Variants of an antibody Fv against HisIE

The target was the bacterial histidine biosynthesis bifunctional protein HisIE.

Target sequence: MPTIVIDDRTKQVLMMAYVNEESFNLSLKTRQTWFWSRSRKELWHKGATSGNTQQIVSIDIDCDEDTLLMKVIPAGPACHTGHTSCFYRTILPVANEEE

Starting Fv, numbered sequentially along each chain: VH: EVKLEESGGGLVQPGGSMKLSCAASGFYFKLIIMDWVRQSPEKGLEWVAEIHAKRFGGAIHYAESVKGRFTVSRDDSKSSVYLQMNSLRAEDTGIYYCSGILWQYWGQGTLVTVSA VL: QVVLTQSPGIMSASPGEKVTITCSASSSLDDVYWFQQKPGTSPKLWIYSSSNLLSGVPARFRGSGSGTSYSLTISRMEAEDAATYYCQQYDSYPLTFGGGTKLEIK

A model of the two together, with the target as the first chain:
Amino acid sequence: MPTIVIDDRTKQVLMMAYVNEESFNLSLKTRQTWFWSRSRKELWHKGATSGNTQQIVSIDIDCDEDTLLMKVIPAGPACHTGHTSCFYRTILPVANEEE
Amino acid sequence: EVKLEESGGGLVQPGGSMKLSCAASGFYFKLIIMDWVRQSPEKGLEWVAEIHAKRFGGAIHYAESVKGRFTVSRDDSKSSVYLQMNSLRAEDTGIYYCSGILWQYWGQGTLVTVSA
Amino acid sequence: QVVLTQSPGIMSASPGEKVTITCSASSSLDDVYWFQQKPGTSPKLWIYSSSNLLSGVPARFRGSGSGTSYSLTISRMEAEDAATYYCQQYDSYPLTFGGGTKLEIK
Repeated sequence: MPTIVIDDRTKQVLMMAYVNEESFNLSLKTRQTWFWSRSRKELWHKGATSGNTQQIVSIDIDCDEDTLLMKVIPAGPACHTGHTSCFYRTILPVANEEE
Repeated sequence: EVKLEESGGGLVQPGGSMKLSCAASGFYFKLIIMDWVRQSPEKGLEWVAEIHAKRFGGAIHYAESVKGRFTVSRDDSKSSVYLQMNSLRAEDTGIYYCSGILWQYWGQGTLVTVSA
Repeated sequence: QVVLTQSPGIMSASPGEKVTITCSASSSLDDVYWFQQKPGTSPKLWIYSSSNLLSGVPARFRGSGSGTSYSLTISRMEAEDAATYYCQQYDSYPLTFGGGTKLEIK
């Protein structure tokens, strides 16, 4: 189940990941984001090693009931690269009115 | 507000049957694991049964003491979970609670008395 | 099955006294949950994942422990803390509760 994570305070989209039943219920149990790594086929506790955990404020589901939205308070950068958000590379920039 | 409300308890003879209901409101029920827990003065809190979300396979688990006699089910369209209790025994007497969102919410309980 | 043994079964404490309730597990656990229950009410989740207080739980409560040994501590007993406390494990089926500790105010 795809899951979008946003910063509850700034409303910035931080990352996207996937949950299975176990990671979803671990997220509810701990109030921290847990995911399922499809590539590694294992549970993933976001920030367990780095300390950049994500404290869950709320979880919503989309209208088609196939995607979750987790609103979090992050302890640090969501991206392993050090960026606040994993969405830091731009393909189509906003049209600028400067000049 | 989250609310859980059990119903269907009462007095029943040993060997009898009874069906409990738990109606949920105030949250998206379909993804939530629901549990039945009972309480008696003699045994304290005792986990009875658990039912998982259908989207994730709908796994069901029972305490050994109730296996084969109790059946848990859910109706997501009614945001409800049920406990069918058959072949009731005196030791099944107690207050039955439903609980959800990993123990965060509990109903007020419904009393089941199994007495000759 | 994992057996949770709570100690003591019953205790009394005076206002302001430090209270410690223990929960011993028959095998190693990742976490325990703690519940508070007052007479005539349903149990309330009090501490989750061994050490995290639920919203609205007074800061005088503390959960600690790992492996097979867990505890709930009240730094300064207050009259409203008189209740029965249960520990619970969710590591393996069947899910099990401790036998409870009844905490009374002197």

All structures and effects on binding were computed, not measured, and reflect how a predictive model judged the interface.

1. Relative to the starting design, VL Tyr90Asp was predicted to bind better. The tyrosine in CDR-L3 had only grazed target Lys29, whereas the aspartate formed a salt bridge with it. A negative charge probably suited this helix lysine better than a loosely placed ring. The variant became the current lead.

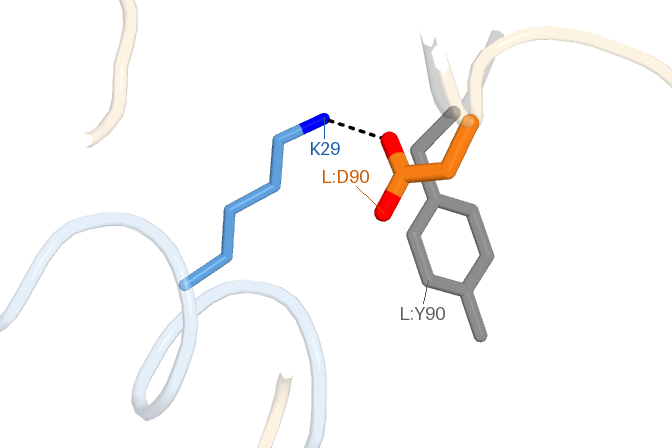
VL Tyr90Asp beside target Lys29, with the old side chain in gray, the new one in orange and the target residue in blue. These views use one predicted model apiece and draw its polar contacts as dashes; the description keeps to bonds found in a majority of the models.

2. Predicted binding strength for the VL Asp90Gln variant was lower than for the current lead. The salt bridge to target Lys29 disappeared, and glutamine found no lasting contact in its place. This suggested that the position needed a charge, and that polarity alone was not enough. VL Asp90 stayed.

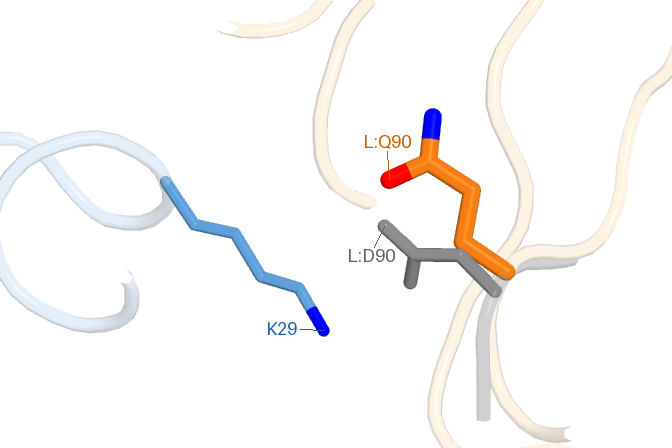
VL Asp90Gln, shown with target Lys29.

3. With VH Leu102Gln, predicted binding improved on the current lead. Leucine in CDR-H3 had rested against Asn25, Leu28 and Lys29 on the target helix. Glutamine kept the packing against the last two and hydrogen-bonded to the asparagine, so its amide may have been a better match for this partly polar surface. The swap was carried forward.

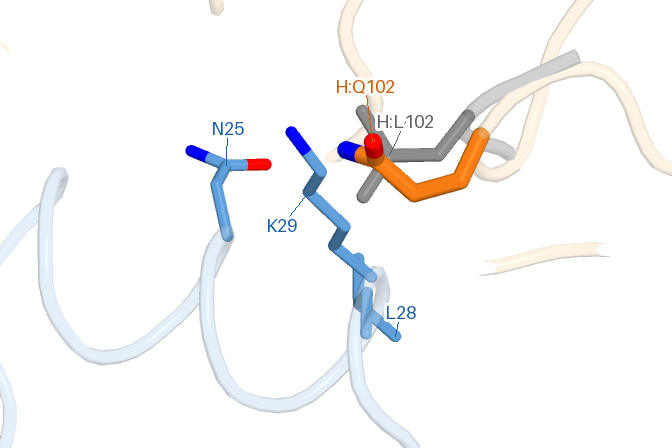
VH Leu102Gln with target Asn25, Leu28 and Lys29.

4. Relative to the current lead, VH Gly57Ser + VL Leu54Asn was expected to bind better. In CDR-H2, glycine had made no stable contact, while serine hydrogen-bonded to target Glu21 through both backbone and side chain. In CDR-L2, asparagine replaced leucine's glancing touch on target Arg31 with a hydrogen bond, and VH Gln104 also settled against that arginine. Meanwhile, VH Arg55 lost its contacts with target Asp66 and the Glu65 backbone, and VH Gln102 lost its bond to target Asn25. The new contacts apparently outweighed these losses, although neither swap could be credited separately. Both were kept.

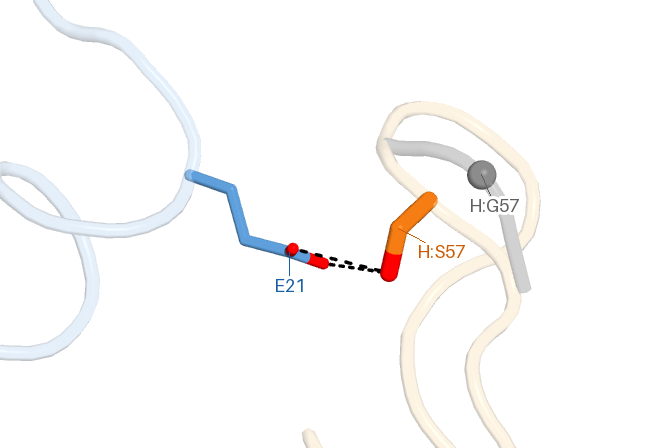
VH Gly57Ser beside target Glu21.

5. Modelled binding for the VH Ile32Phe variant was weaker than for the current lead. Isoleucine in CDR-H1 had scarcely reached target Leu28, and the phenyl ring packed against it. The two hydrogen bonds lost in trial 4 returned, while VH Leu31 moved from target Met1 to Ile61. These mostly added contacts did not explain the decline, though the larger ring may have strained the loop. The swap was dropped.

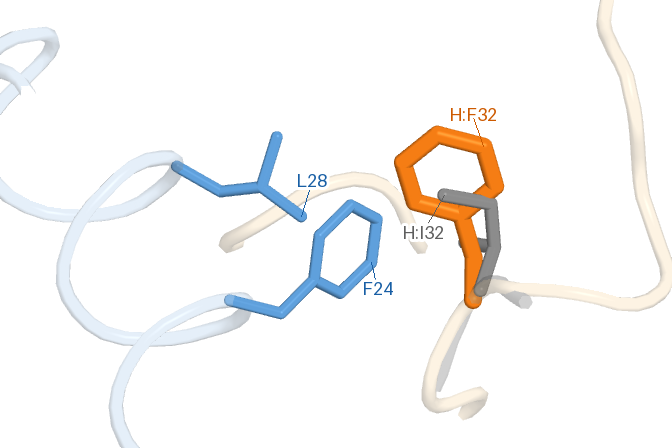
VH Ile32Phe with target Phe24 and Leu28.

6. With VL Ser49Gly, computed binding remained about that of the current lead. The CDR-L2 serine had brushed target Lys29 and Thr30, and glycine made no consistent contact. Such light touches seemed to contribute little. Serine was retained.

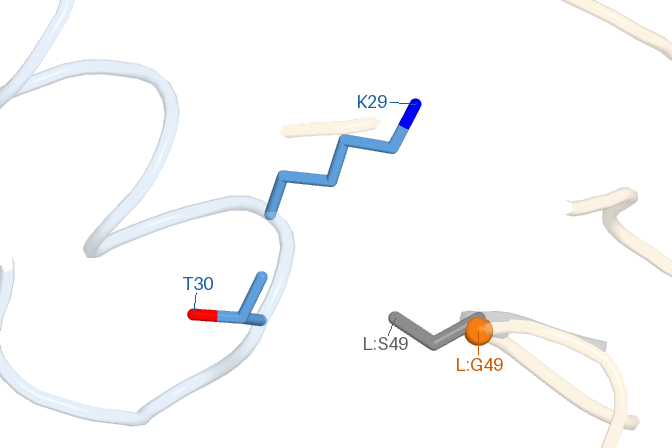
VL Ser49Gly near target Lys29 and Thr30.

7. VH Tyr28His + VL Ser49Thr was predicted to bind about as well as the current lead. Histidine in CDR-H1 reproduced the tyrosine's packing against target Ile61 and Glu65 and its hydrogen bond to the glutamate, consistent with either polar ring serving there. Threonine sat more fully against target Lys29 and Thr30 than serine had. VH Lys30 and VH Leu31 also gained packing, on target Glu65 and Ile61 respectively. The extra contact brought no net benefit, and neither swap was adopted.

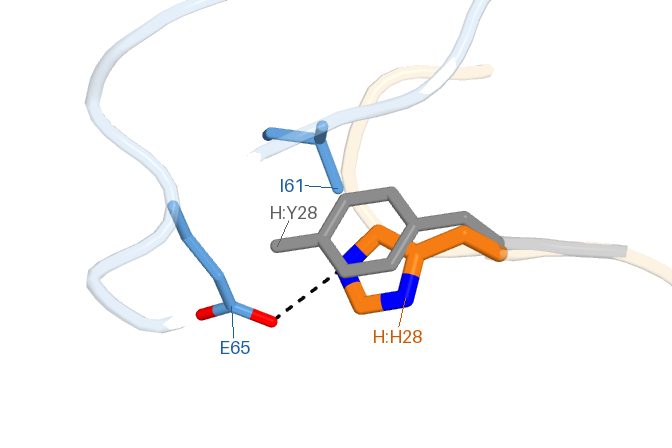
VH Tyr28His with target Ile61 and Glu65.

8. Predicted binding strength for the VH Trp103Phe variant was roughly level with the current lead. Neither aromatic side chain at this CDR-H3 position engaged the target consistently, which probably explained why the smaller ring was tolerated. Tryptophan stayed.

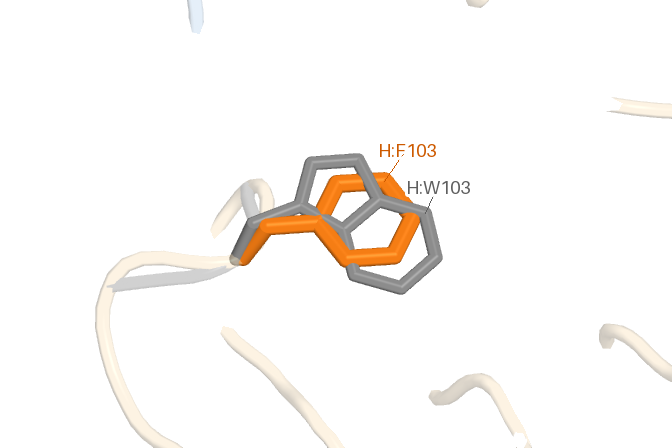
VH Trp103Phe, with no target residue close enough to be drawn.

9. With VH Leu31Ile + VH Gln102Gly, predicted binding deteriorated relative to the current lead. Isoleucine in CDR-H1 kept leucine's contacts with target Met1 and Phe24. Glycine, having no side chain, gave up glutamine's packing against target Leu28 and Lys29, while VL Tyr48 gained a contact with target Thr30. The lost CDR-H3 packing was a plausible cause, but the trial did not separate the swaps. Both were discarded.

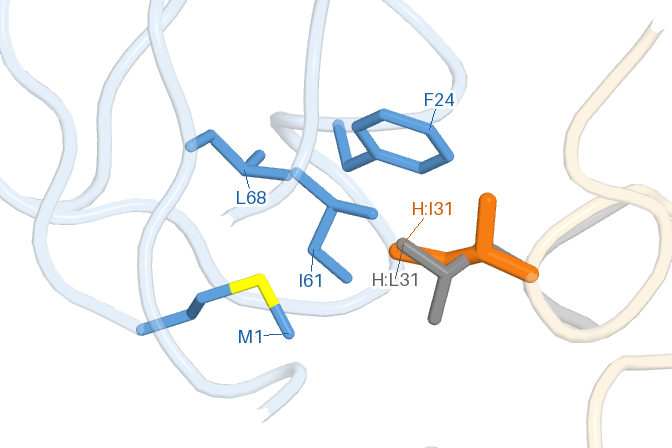
VH Leu31Ile among target Met1, Phe24, Ile61 and Leu68.

10. Relative to the current lead, VH Arg55Val + VL Asp90Ile was expected to bind worse. The short valine in CDR-H2 lost arginine's contact with target Met1, and VH Leu31 let go of that methionine too. Isoleucine lay against target Lys29 but could not replace the salt bridge. Losing that charge fitted trial 2, although the changes around the methionine could also have mattered. Neither swap was kept.

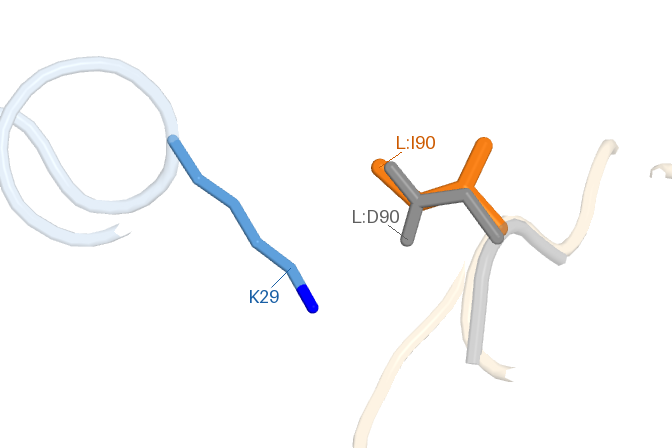
VL Asp90Ile beside target Lys29.

11. Computed binding strength for the VL Asn54Asp variant was about level with the current lead. The hydrogen bond to target Arg31 became a salt bridge. At this loop arginine, the added attraction may have been offset by the cost of stripping water from a charged group. Asparagine remained in place.

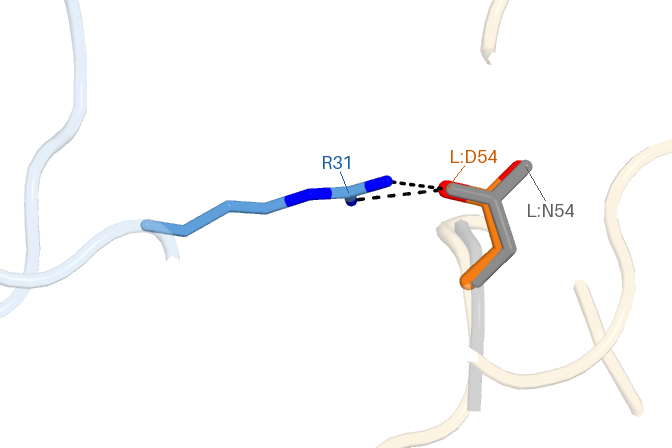
VL Asn54Asp, shown with target Arg31.

12. With VL Asp31Ser, predicted binding was essentially unchanged from the current lead. The CDR-L1 aspartate had formed a salt bridge with target Lys29, which serine only skimmed. VL Asp90 was still available to pair with that lysine, so a second acid may have been redundant. The swap was not taken up.

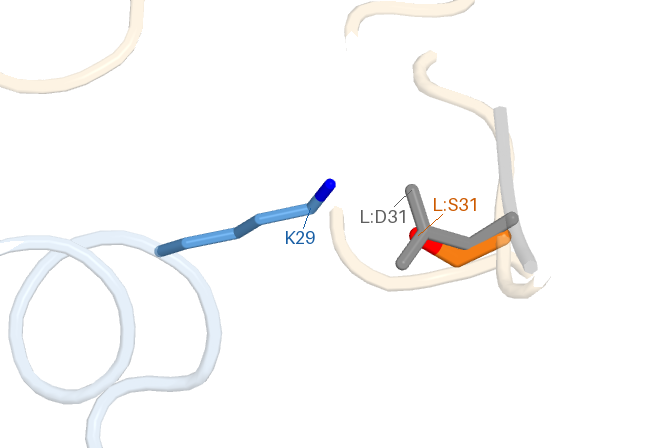
VL Asp31Ser near target Lys29.

13. Relative to the current lead, VH Tyr28Gly + VH Leu31Ile was predicted to bind worse. Glycine removed the ring's packing against target Ile61 and Glu65, along with its hydrogen bond. The new isoleucine stayed on target Phe24 but traded Met1 for Ile61. Elsewhere, VH Ile32 reached target Phe24 and VH Gln102 regained its bond to target Asn25. Loss of the ring was a reasonable explanation, but VH Leu31Ile had not been tested alone and could have shared the blame. The pair was rejected.

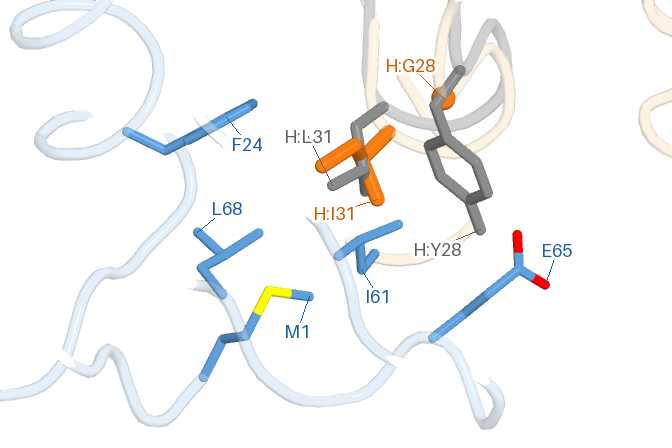
VH Tyr28Gly + VH Leu31Ile with target Met1, Phe24, Ile61, Glu65 and Leu68.

14. Modelled binding for the VH Ile33Leu variant was about equal to that of the current lead. Isoleucine in CDR-H1 had packed against target Asn25, which leucine hardly met. VH His52 lost its hydrogen bond to target Glu21, while VH Ile32 and VH Phe56 picked up target Phe24 and Met1 respectively. The gains and losses may have cancelled, and isoleucine was retained.

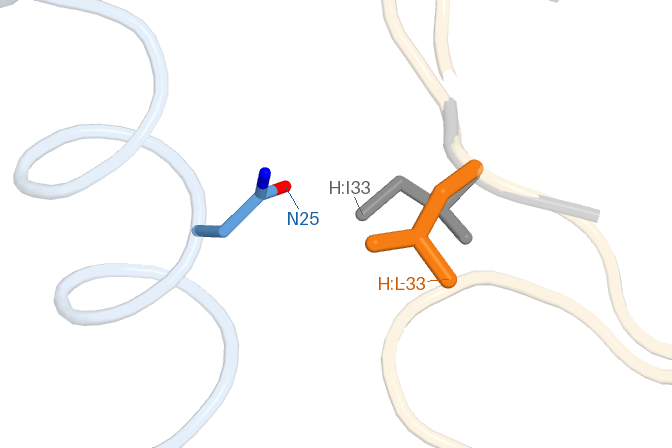
VH Ile33Leu beside target Asn25.

15. With VH Ile32Trp + VH Phe56Tyr, predicted binding fell far below that of the current lead. Previously, the isoleucine had lightly touched target Leu28, and the CDR-H2 phenylalanine had covered target Asn20, Glu21 and Phe24. The variant could not be placed reliably on the target, so its contacts could not be read. Crowding by tryptophan would have fitted trial 5, but a poorly accommodated tyrosine hydroxyl was also possible. Both swaps were dropped.

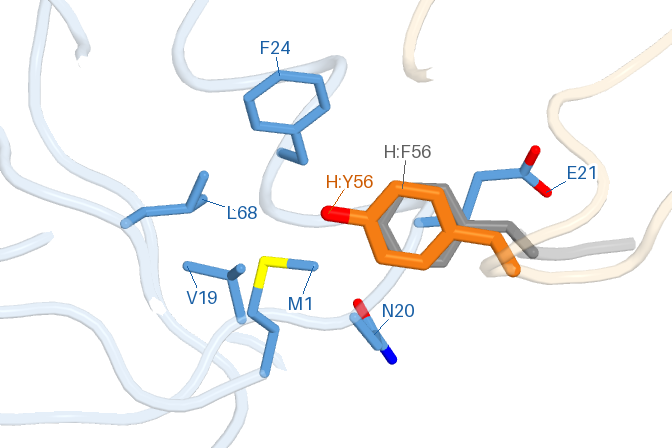
VH Phe56Tyr with target Met1, Val19, Asn20, Glu21, Phe24 and Leu68.

16. Relative to the current lead, VH Gln102Leu was expected to bind worse. The restored leucine held target Lys29 but lost Leu28. At target Arg31, VL Asn54 lost its hydrogen bond, and VH Gln104 exchanged packing for a hydrogen bond. The result agreed with trial 3, but the current lead lacked the bond to target Asn25, so that bond alone was unlikely to explain glutamine's advantage. Glutamine stayed.

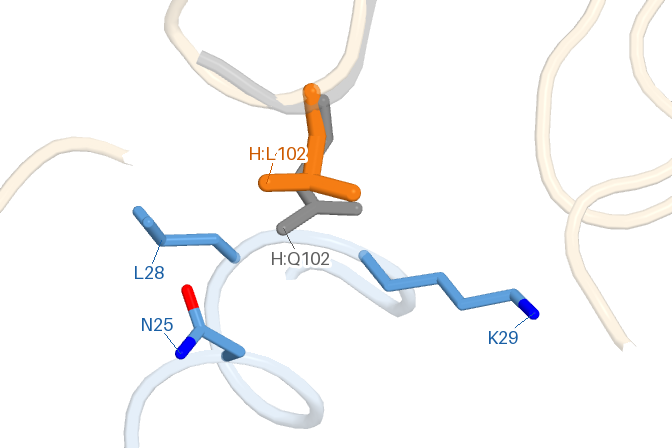
VH Gln102Leu with target Asn25, Leu28 and Lys29.

The best design overall came from trial 4 and carried VH Gly57Ser + VH Leu102Gln + VL Leu54Asn + VL Tyr90Asp. It was predicted to bind far better than the start, and its interface was modelled with confidence.

Final sequence: VH: EVKLEESGGGLVQPGGSMKLSCAASGFYFKLIIMDWVRQSPEKGLEWVAEIHAKRFSGAIHYAESVKGRFTVSRDDSKSSVYLQMNSLRAEDTGIYYCSGIQWQYWGQGTLVTVSA VL: QVVLTQSPGIMSASPGEKVTITCSASSSLDDVYWFQQKPGTSPKLWIYSSSNLNSGVPARFRGSGSGTSYSLTISRMEAEDAATYYCQQDDSYPLTFGGGTKLEIK

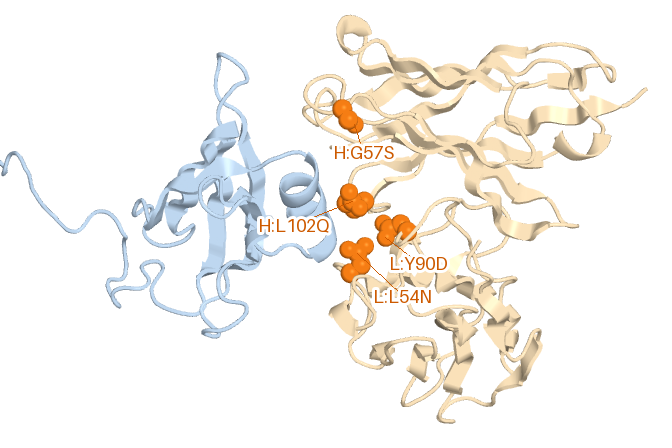
The whole final complex, with the target in pale blue, the binder in pale orange and the side chains that differ from the start as orange spheres.

Against this target, the predictions favored polar partners along the helix and its flanking loops. The clearest preferences were an acid at VL 90 for target Lys29 and glutamine at VH 102 against target Leu28 and Lys29. Serine at VH 57 and asparagine at VL 54, hydrogen-bonding to target Glu21 and Arg31, were favored as a pair, and aspartate served about equally at VL 54.

The rest of the modelled interface included a polar ring at VH 28, tyrosine or histidine, against target Ile61 and Glu65, with VH Lys30 pairing with that glutamate. Hydrophobic VH Leu31 and VH Phe56 covered target Phe24, though their individual contributions were not isolated. VH 33, VH 103, VL 31 and VL 49 tolerated the swaps tried without gain.

The predictions argued against a neutral residue at VL 90, leucine at VH 102 and bulky aromatics at VH 32. On the weaker evidence of paired swaps, they also disfavored glycine at VH 28 or VH 102. Overall, they favored matching the chemistry of each target residue over simply adding contact.